The starting design was an 80-residue minibinder that lay with its first and third helices against protein NifT from Azotobacter vinelandii, covering several strands and the neighboring loops and helix.

NifT sequence: MPSVMIRRNDEGQLTFYIAKKDQEEIVVSLEHDSPELWGGEVTLGDGSTYFIEPIPQPKLPITVRAKRAGEA

Starting binder: SREARIANRRRRLRPILIREFRAHLRRNAGASEAELLGMIEPFVLNFLRRNARGVPPDELLTLKMQFELVAEVETDEFMQ

Structure prediction before any mutation:
């Protein structure tokens, strides 16, 4: 499971930085995006999906572990 | 743009950081994982001071956190 950094860019969009790949993508959808629950399934601008464990909404930026969708 | 500057600097500096950090890990091969992880922030700050002069503070903070994550990945691989 890659470690990723999630932040907001200048335009207010969430981005996903995957350090091992040196890859940063826009988050186009996030399953849970409320003060009480944030995370779950993440869809990136390149069409890939990840899963991050849902937590109460954190202050950004944060580092979390993410599981790529479709990986067993 | 600000985002383009961050990405371009990261792309240029990341290989250099990895080379220097791997040498650092080898010099400290007897250290515990906890000790190596604790050395990451000072290492990255020193690296940025030498290699990222004149970068605005908010861009520098982003680079610092991204490079700390890179160093964490390198430490994990080193300890395997």

All structures and binding effects described here were predicted by a model, and experiments might show otherwise.

Helix 1 of the binder made mostly polar contacts. Its Arg2 formed a salt bridge with target Asp10, Glu3 with target Arg7, and Arg10 with target Asp22 and Glu24, while Arg14 hydrogen-bonded to the target backbone at Ala19 and Lys20. On helix 3, Thr62, Met65, Gln66, Leu69 and Val70 covered a largely nonpolar surface around target Met5, Tyr17, Ala19 and Pro61, and Glu77 paired with target Lys20. Each mutant was made from, and compared with, the best design so far, called the incumbent.

The first mutant combined p.Pro57Ala with p.Met79Phe and was predicted to be harmless. Neither helix 3 position kept a steady contact with NifT before or after, which probably explains the indifference. With nothing gained, the starting design remained the incumbent.

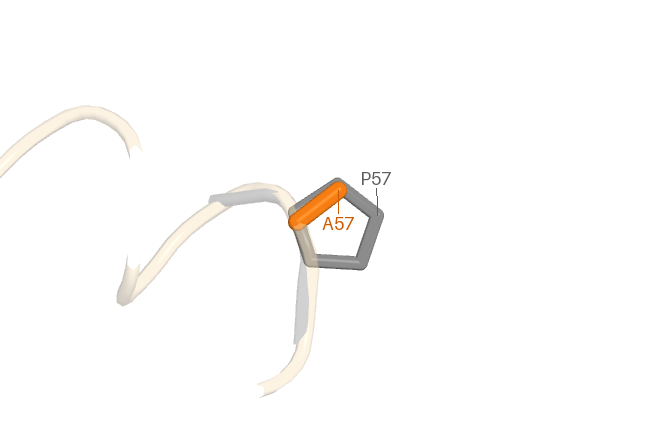
The site of p.Pro57Ala, with the old side chain gray and the new one orange; target residues, blue in close-ups, are too distant to appear here. These views use one predicted model apiece and draw its polar contacts as dashes; the text counts only contacts that most of the models share.

The mutation p.Met65Leu, on helix 3, was predicted to be probably harmful. Leucine rested on target Met5 and Pro61 just as methionine had, but binder Leu69 lost contact with target Thr63. The flexible, unbranched methionine may have fitted this surface better, and it was retained.

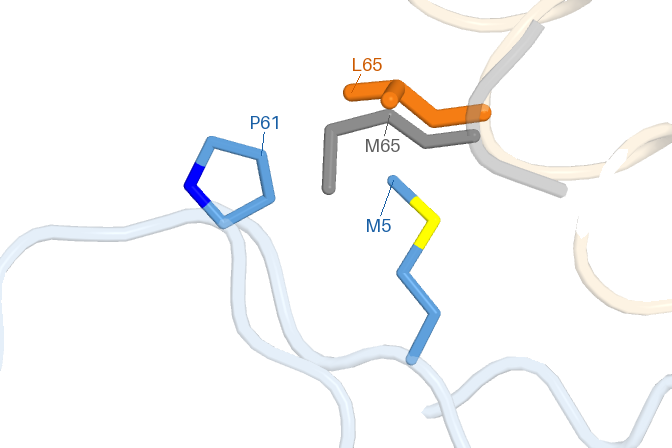
The mutation p.Met65Leu beside target Met5 and Pro61.

With p.Arg2His and p.Glu3Gln together, predicted affinity decreased. Histidine still touched target Asp10 but made no salt bridge, and glutamine hydrogen-bonded to Asp10 while giving up the bridge to target Arg7. Lost charge pairing at the tip of helix 1 was a plausible cause, although this mutant could not apportion the blame.

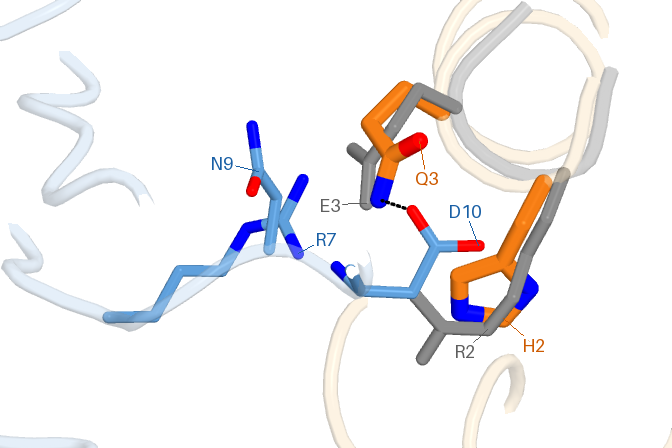
The mutations p.Arg2His and p.Glu3Gln with target Arg7, Asn9 and Asp10.

Next, p.Val70Trp left predicted affinity essentially unchanged. Like valine, tryptophan lay against target Ala19. Binder Arg10 gained a hydrogen bond to target Tyr17 and binder Glu74 a salt bridge to target Lys20, while Leu69 parted from target Thr63. The site apparently had room for a large ring without rewarding it, and valine stayed.

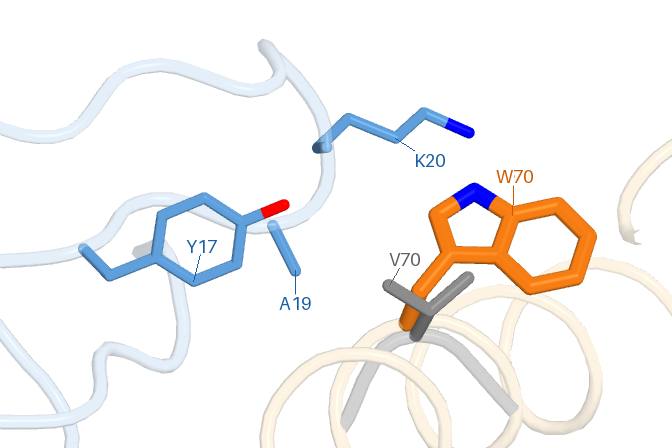
The mutation p.Val70Trp near target Tyr17, Ala19 and Lys20.

The triple mutant p.Glu3Tyr, p.Arg10Val and p.Arg14Asn was predicted to be very harmful. The binder could no longer be placed reliably on NifT, so its new contacts could not be read. The original residues had bridged to target Arg7, Asp22 and Glu24 and bonded to the target backbone; removing them together presumably stripped helix 1 of most of its anchoring.

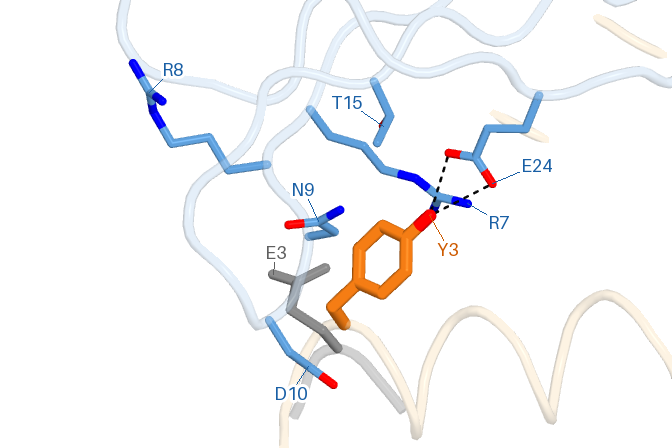
The mutation p.Glu3Tyr, with the old binder laid onto the new pose, near target Arg7, Asn9, Asp10 and Glu24.

Pairing p.Glu3Lys with p.Gln66Phe was predicted to be harmless. Lysine lost the bridge to target Arg7 and only grazed the surface around Asn9. Phenylalanine kept glutamine's contacts with target Met5 and Tyr17 and also reached Glu24, while binder Thr62 and Val70 lost their packing. Either Glu3 was dispensable or the aromatic ring compensated for it. Neither mutation was carried forward.

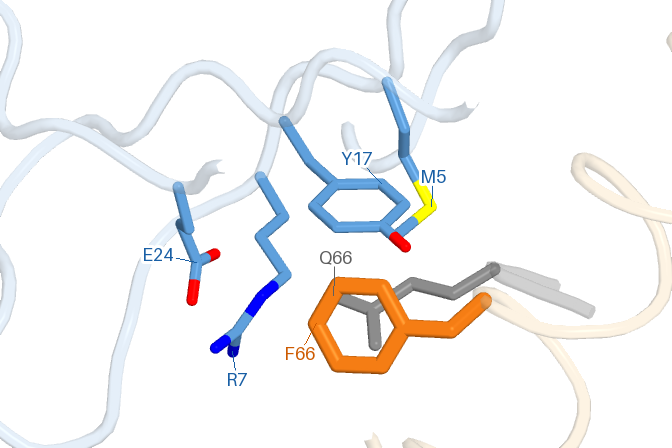
The mutation p.Gln66Phe among target Met5, Arg7, Tyr17 and Glu24.

When p.Arg14Tyr was combined with p.Val70Tyr, predicted affinity decreased sharply, and no trustworthy binding arrangement emerged. Both original residues had met target Ala19, the arginine through a backbone hydrogen bond. Because position 70 had accepted tryptophan, losing Arg14 was the likelier cause, though two rings might also have crowded the same region.

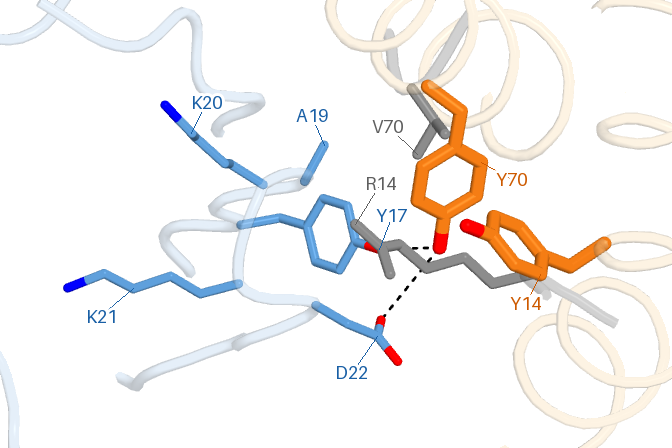
The mutations p.Arg14Tyr and p.Val70Tyr around target Tyr17, Ala19, Lys20 and Asp22.

The mutant carrying p.Arg2Tyr and p.Glu3Val was predicted to be harmful. Tyrosine leaned on target Asp10 and valine on target Asn9, but their predecessors' salt bridges were gone. Farther away, binder Arg14 and Glu77 let go of target Lys20. Packing alone seemed a poor substitute for charge pairing here.

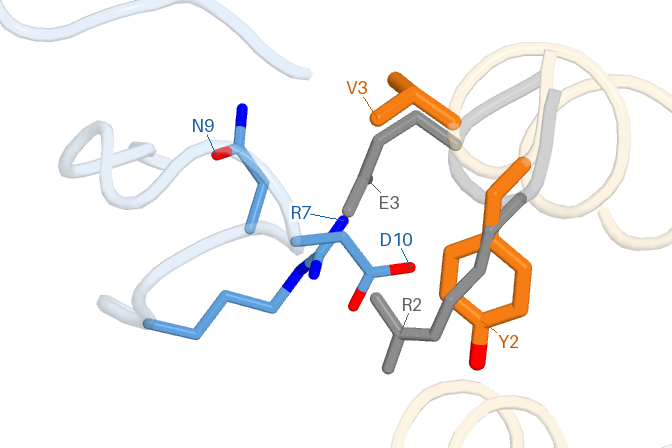
The mutations p.Arg2Tyr and p.Glu3Val beside target Arg7, Asn9 and Asp10.

On helix 3, p.Thr62Glu with p.Leu69Tyr brought a large decrease in predicted affinity. Threonine had touched target Arg7, and leucine had nestled among target Ser3, Val4, Met5, Ala19 and Thr63. The mutant's position on NifT was too uncertain to interpret. Tyrosine may have been too bulky for that closely surrounded site, but the added charge could also have contributed.

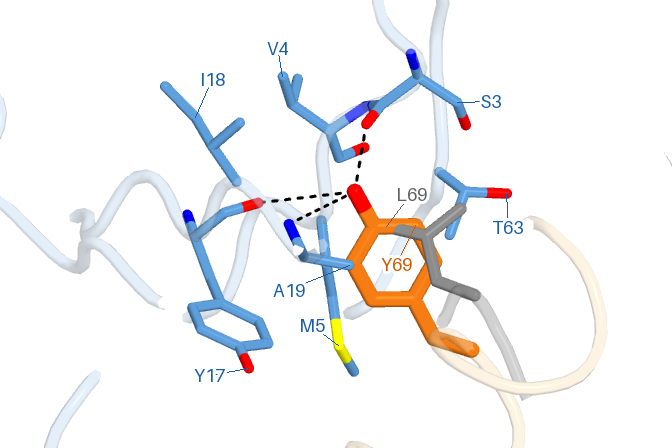
The mutation p.Leu69Tyr among target Ser3, Val4, Met5, Ala19 and Thr63.

On its own, p.Arg10Met was predicted to be harmful. Methionine preserved the contact with target Tyr17 but could not pair with Asp22 and Glu24. Binder Arg14 picked up a bridge to Asp22, while it and Glu77 lost their bonds to target Lys20. This suggested that the acidic patch needed arginine's charged tip as well as its nonpolar stem.

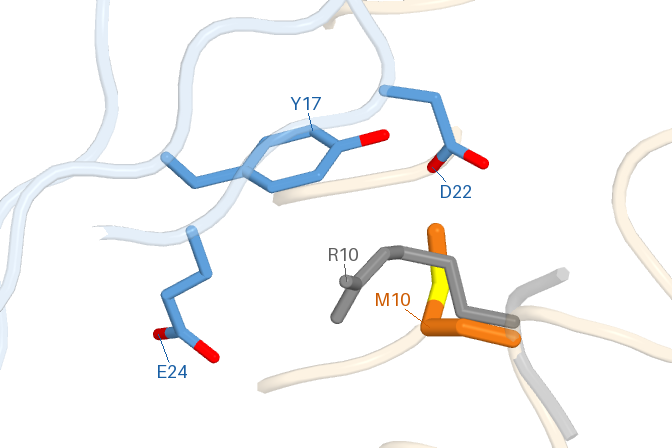
The mutation p.Arg10Met with target Tyr17, Asp22 and Glu24.

The combination of p.Arg53Gly, p.Thr62Ile and p.Val73Asp was predicted to be helpful. Isoleucine kept threonine's contact with target Arg7 and added one with Met5, a suitable partner for a hydrophobic side chain. At position 73, a faint contact with target Ala19 gave way to a faint one with the oppositely charged Lys20. Loop position 53 had no lasting contact in either form. Elsewhere, the bond from Arg14 to target Lys20 and the contact of Leu69 with target Thr63 disappeared. No single mutation could be credited, and all three passed into the new incumbent.

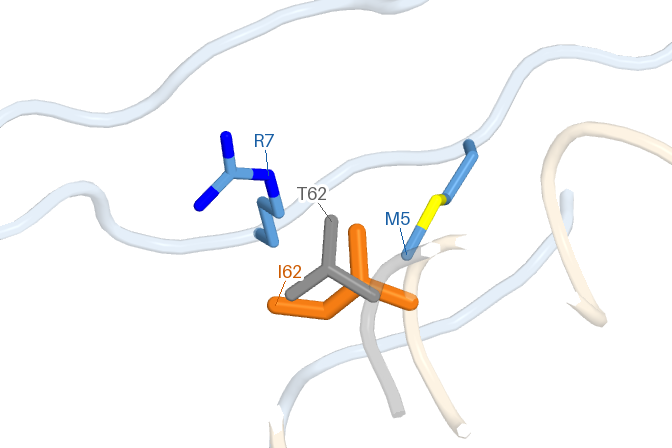
The mutation p.Thr62Ile beside target Met5 and Arg7.

In that background, p.Ile62Glu with p.Leu69Asn probably decreased predicted affinity. Glutamate formed a salt bridge with target Arg7, and asparagine a hydrogen bond with target Thr63. However, position 69 no longer touched target Val4 and Met5, and binder Arg2 lost its bridge to target Asp10. The new bonds may not have repaid those losses and the cost of taking polar groups out of water. The incumbent stood.

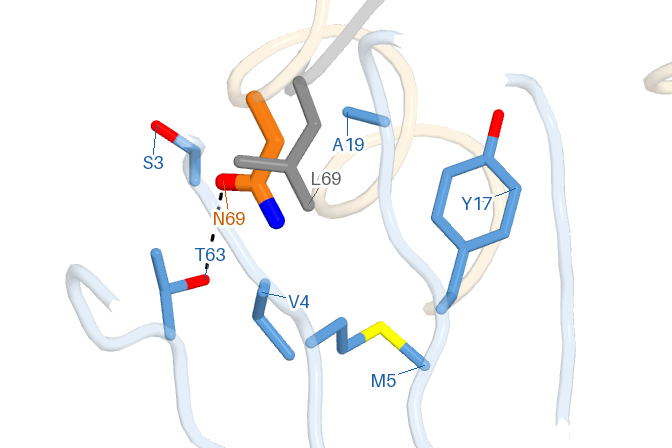
The mutation p.Leu69Asn among target Ser3, Val4, Met5 and Thr63.

The single mutation p.Arg2Ala was predicted to be harmful. Alanine merely brushed target Asp10, and gains elsewhere, including a bridge from binder Asp76 to target Arg65, did not compensate. This isolated the value of Arg2 and suggested that losing its salt bridge had also hurt the earlier histidine and tyrosine mutants.

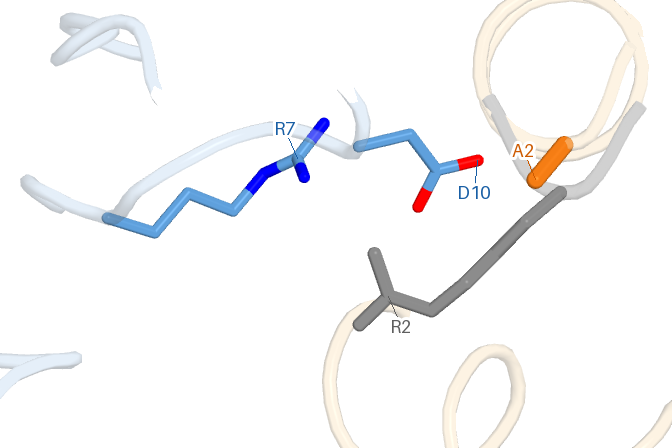
The mutation p.Arg2Ala near target Arg7 and Asp10.

With p.Leu69Ala, predicted affinity increased greatly. Alanine gave up leucine's packing against target Ser3, Val4 and Met5 and made only glancing contacts. In exchange, binder Glu72 hydrogen-bonded to target Ser3, Asp73 bonded to the backbone of that serine, and Arg14 regained the backbone of target Lys20. The small side chain plausibly let helix 3 settle so that its polar neighbors could engage. That reading fitted the poorer results with the larger tyrosine and asparagine, although both had been accompanied by Glu62. This mutant became the incumbent.

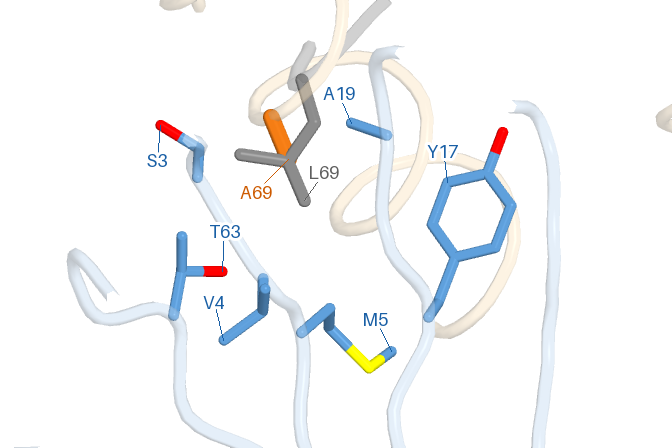
The mutation p.Leu69Ala among target Ser3, Val4, Met5, Ala19 and Thr63.

Adding p.Leu61Glu and p.Glu77Asp was predicted to be slightly helpful. Position 61 on helix 3 made no steady target contact as either residue, and the shorter aspartate kept glutamate's salt bridge to target Lys20. The contacts did not explain the small gain, but both mutations were kept.

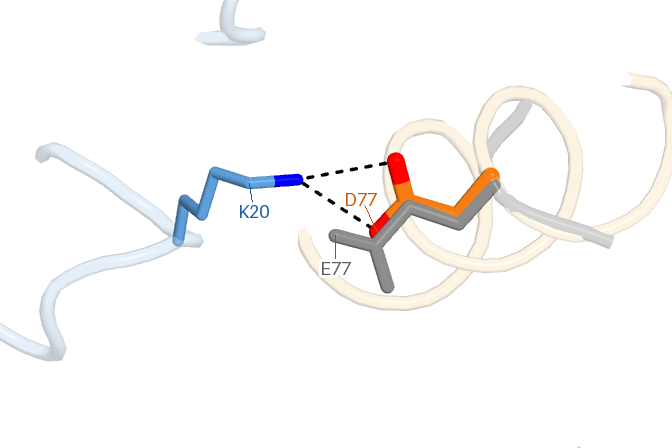
The mutation p.Glu77Asp beside target Lys20.

That mutant was the best design overall, with a confidently modelled interface and predicted affinity far above that of the start. It carried p.Arg53Gly, p.Leu61Glu, p.Thr62Ile, p.Leu69Ala, p.Val73Asp and p.Glu77Asp.

Final binder: SREARIANRRRRLRPILIREFRAHLRRNAGASEAELLGMIEPFVLNFLRRNAGGVPPDELEILKMQFEAVAEDETDDFMQ

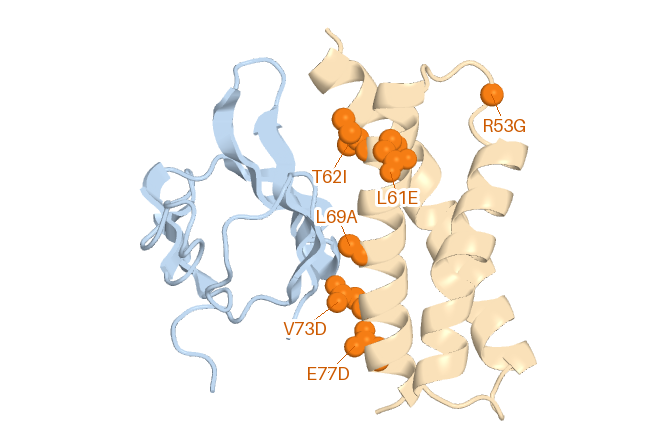
The whole final complex, with NifT pale blue, the binder pale orange and the side chains that differ from the start as orange spheres.

Taken together, the predictions favored a binder with charged anchors flanking a modest nonpolar center. On helix 1, they favored arginine at position 2 for target Asp10, at position 10 for target Asp22 and Glu24, and, less certainly, at position 14 for the target backbone at Ala19 and Lys20. On helix 3, the preferred design set Ile62 against target Arg7, Met65 and Gln66 over target Met5, and a small alanine at position 69. Beyond these, acidic side chains met the target's polar and basic groups: Glu72 and Asp73 bonded to Ser3, Asp73 and Asp76 paired with Arg65, and Asp77 with Lys20. Extra bulk at position 70 brought no predicted benefit. The changes to avoid were replacing the helix 1 interface arginines with neutral residues, probably exchanging Met65 for leucine, and combining glutamate at position 62 with a bulky or polar residue at position 69.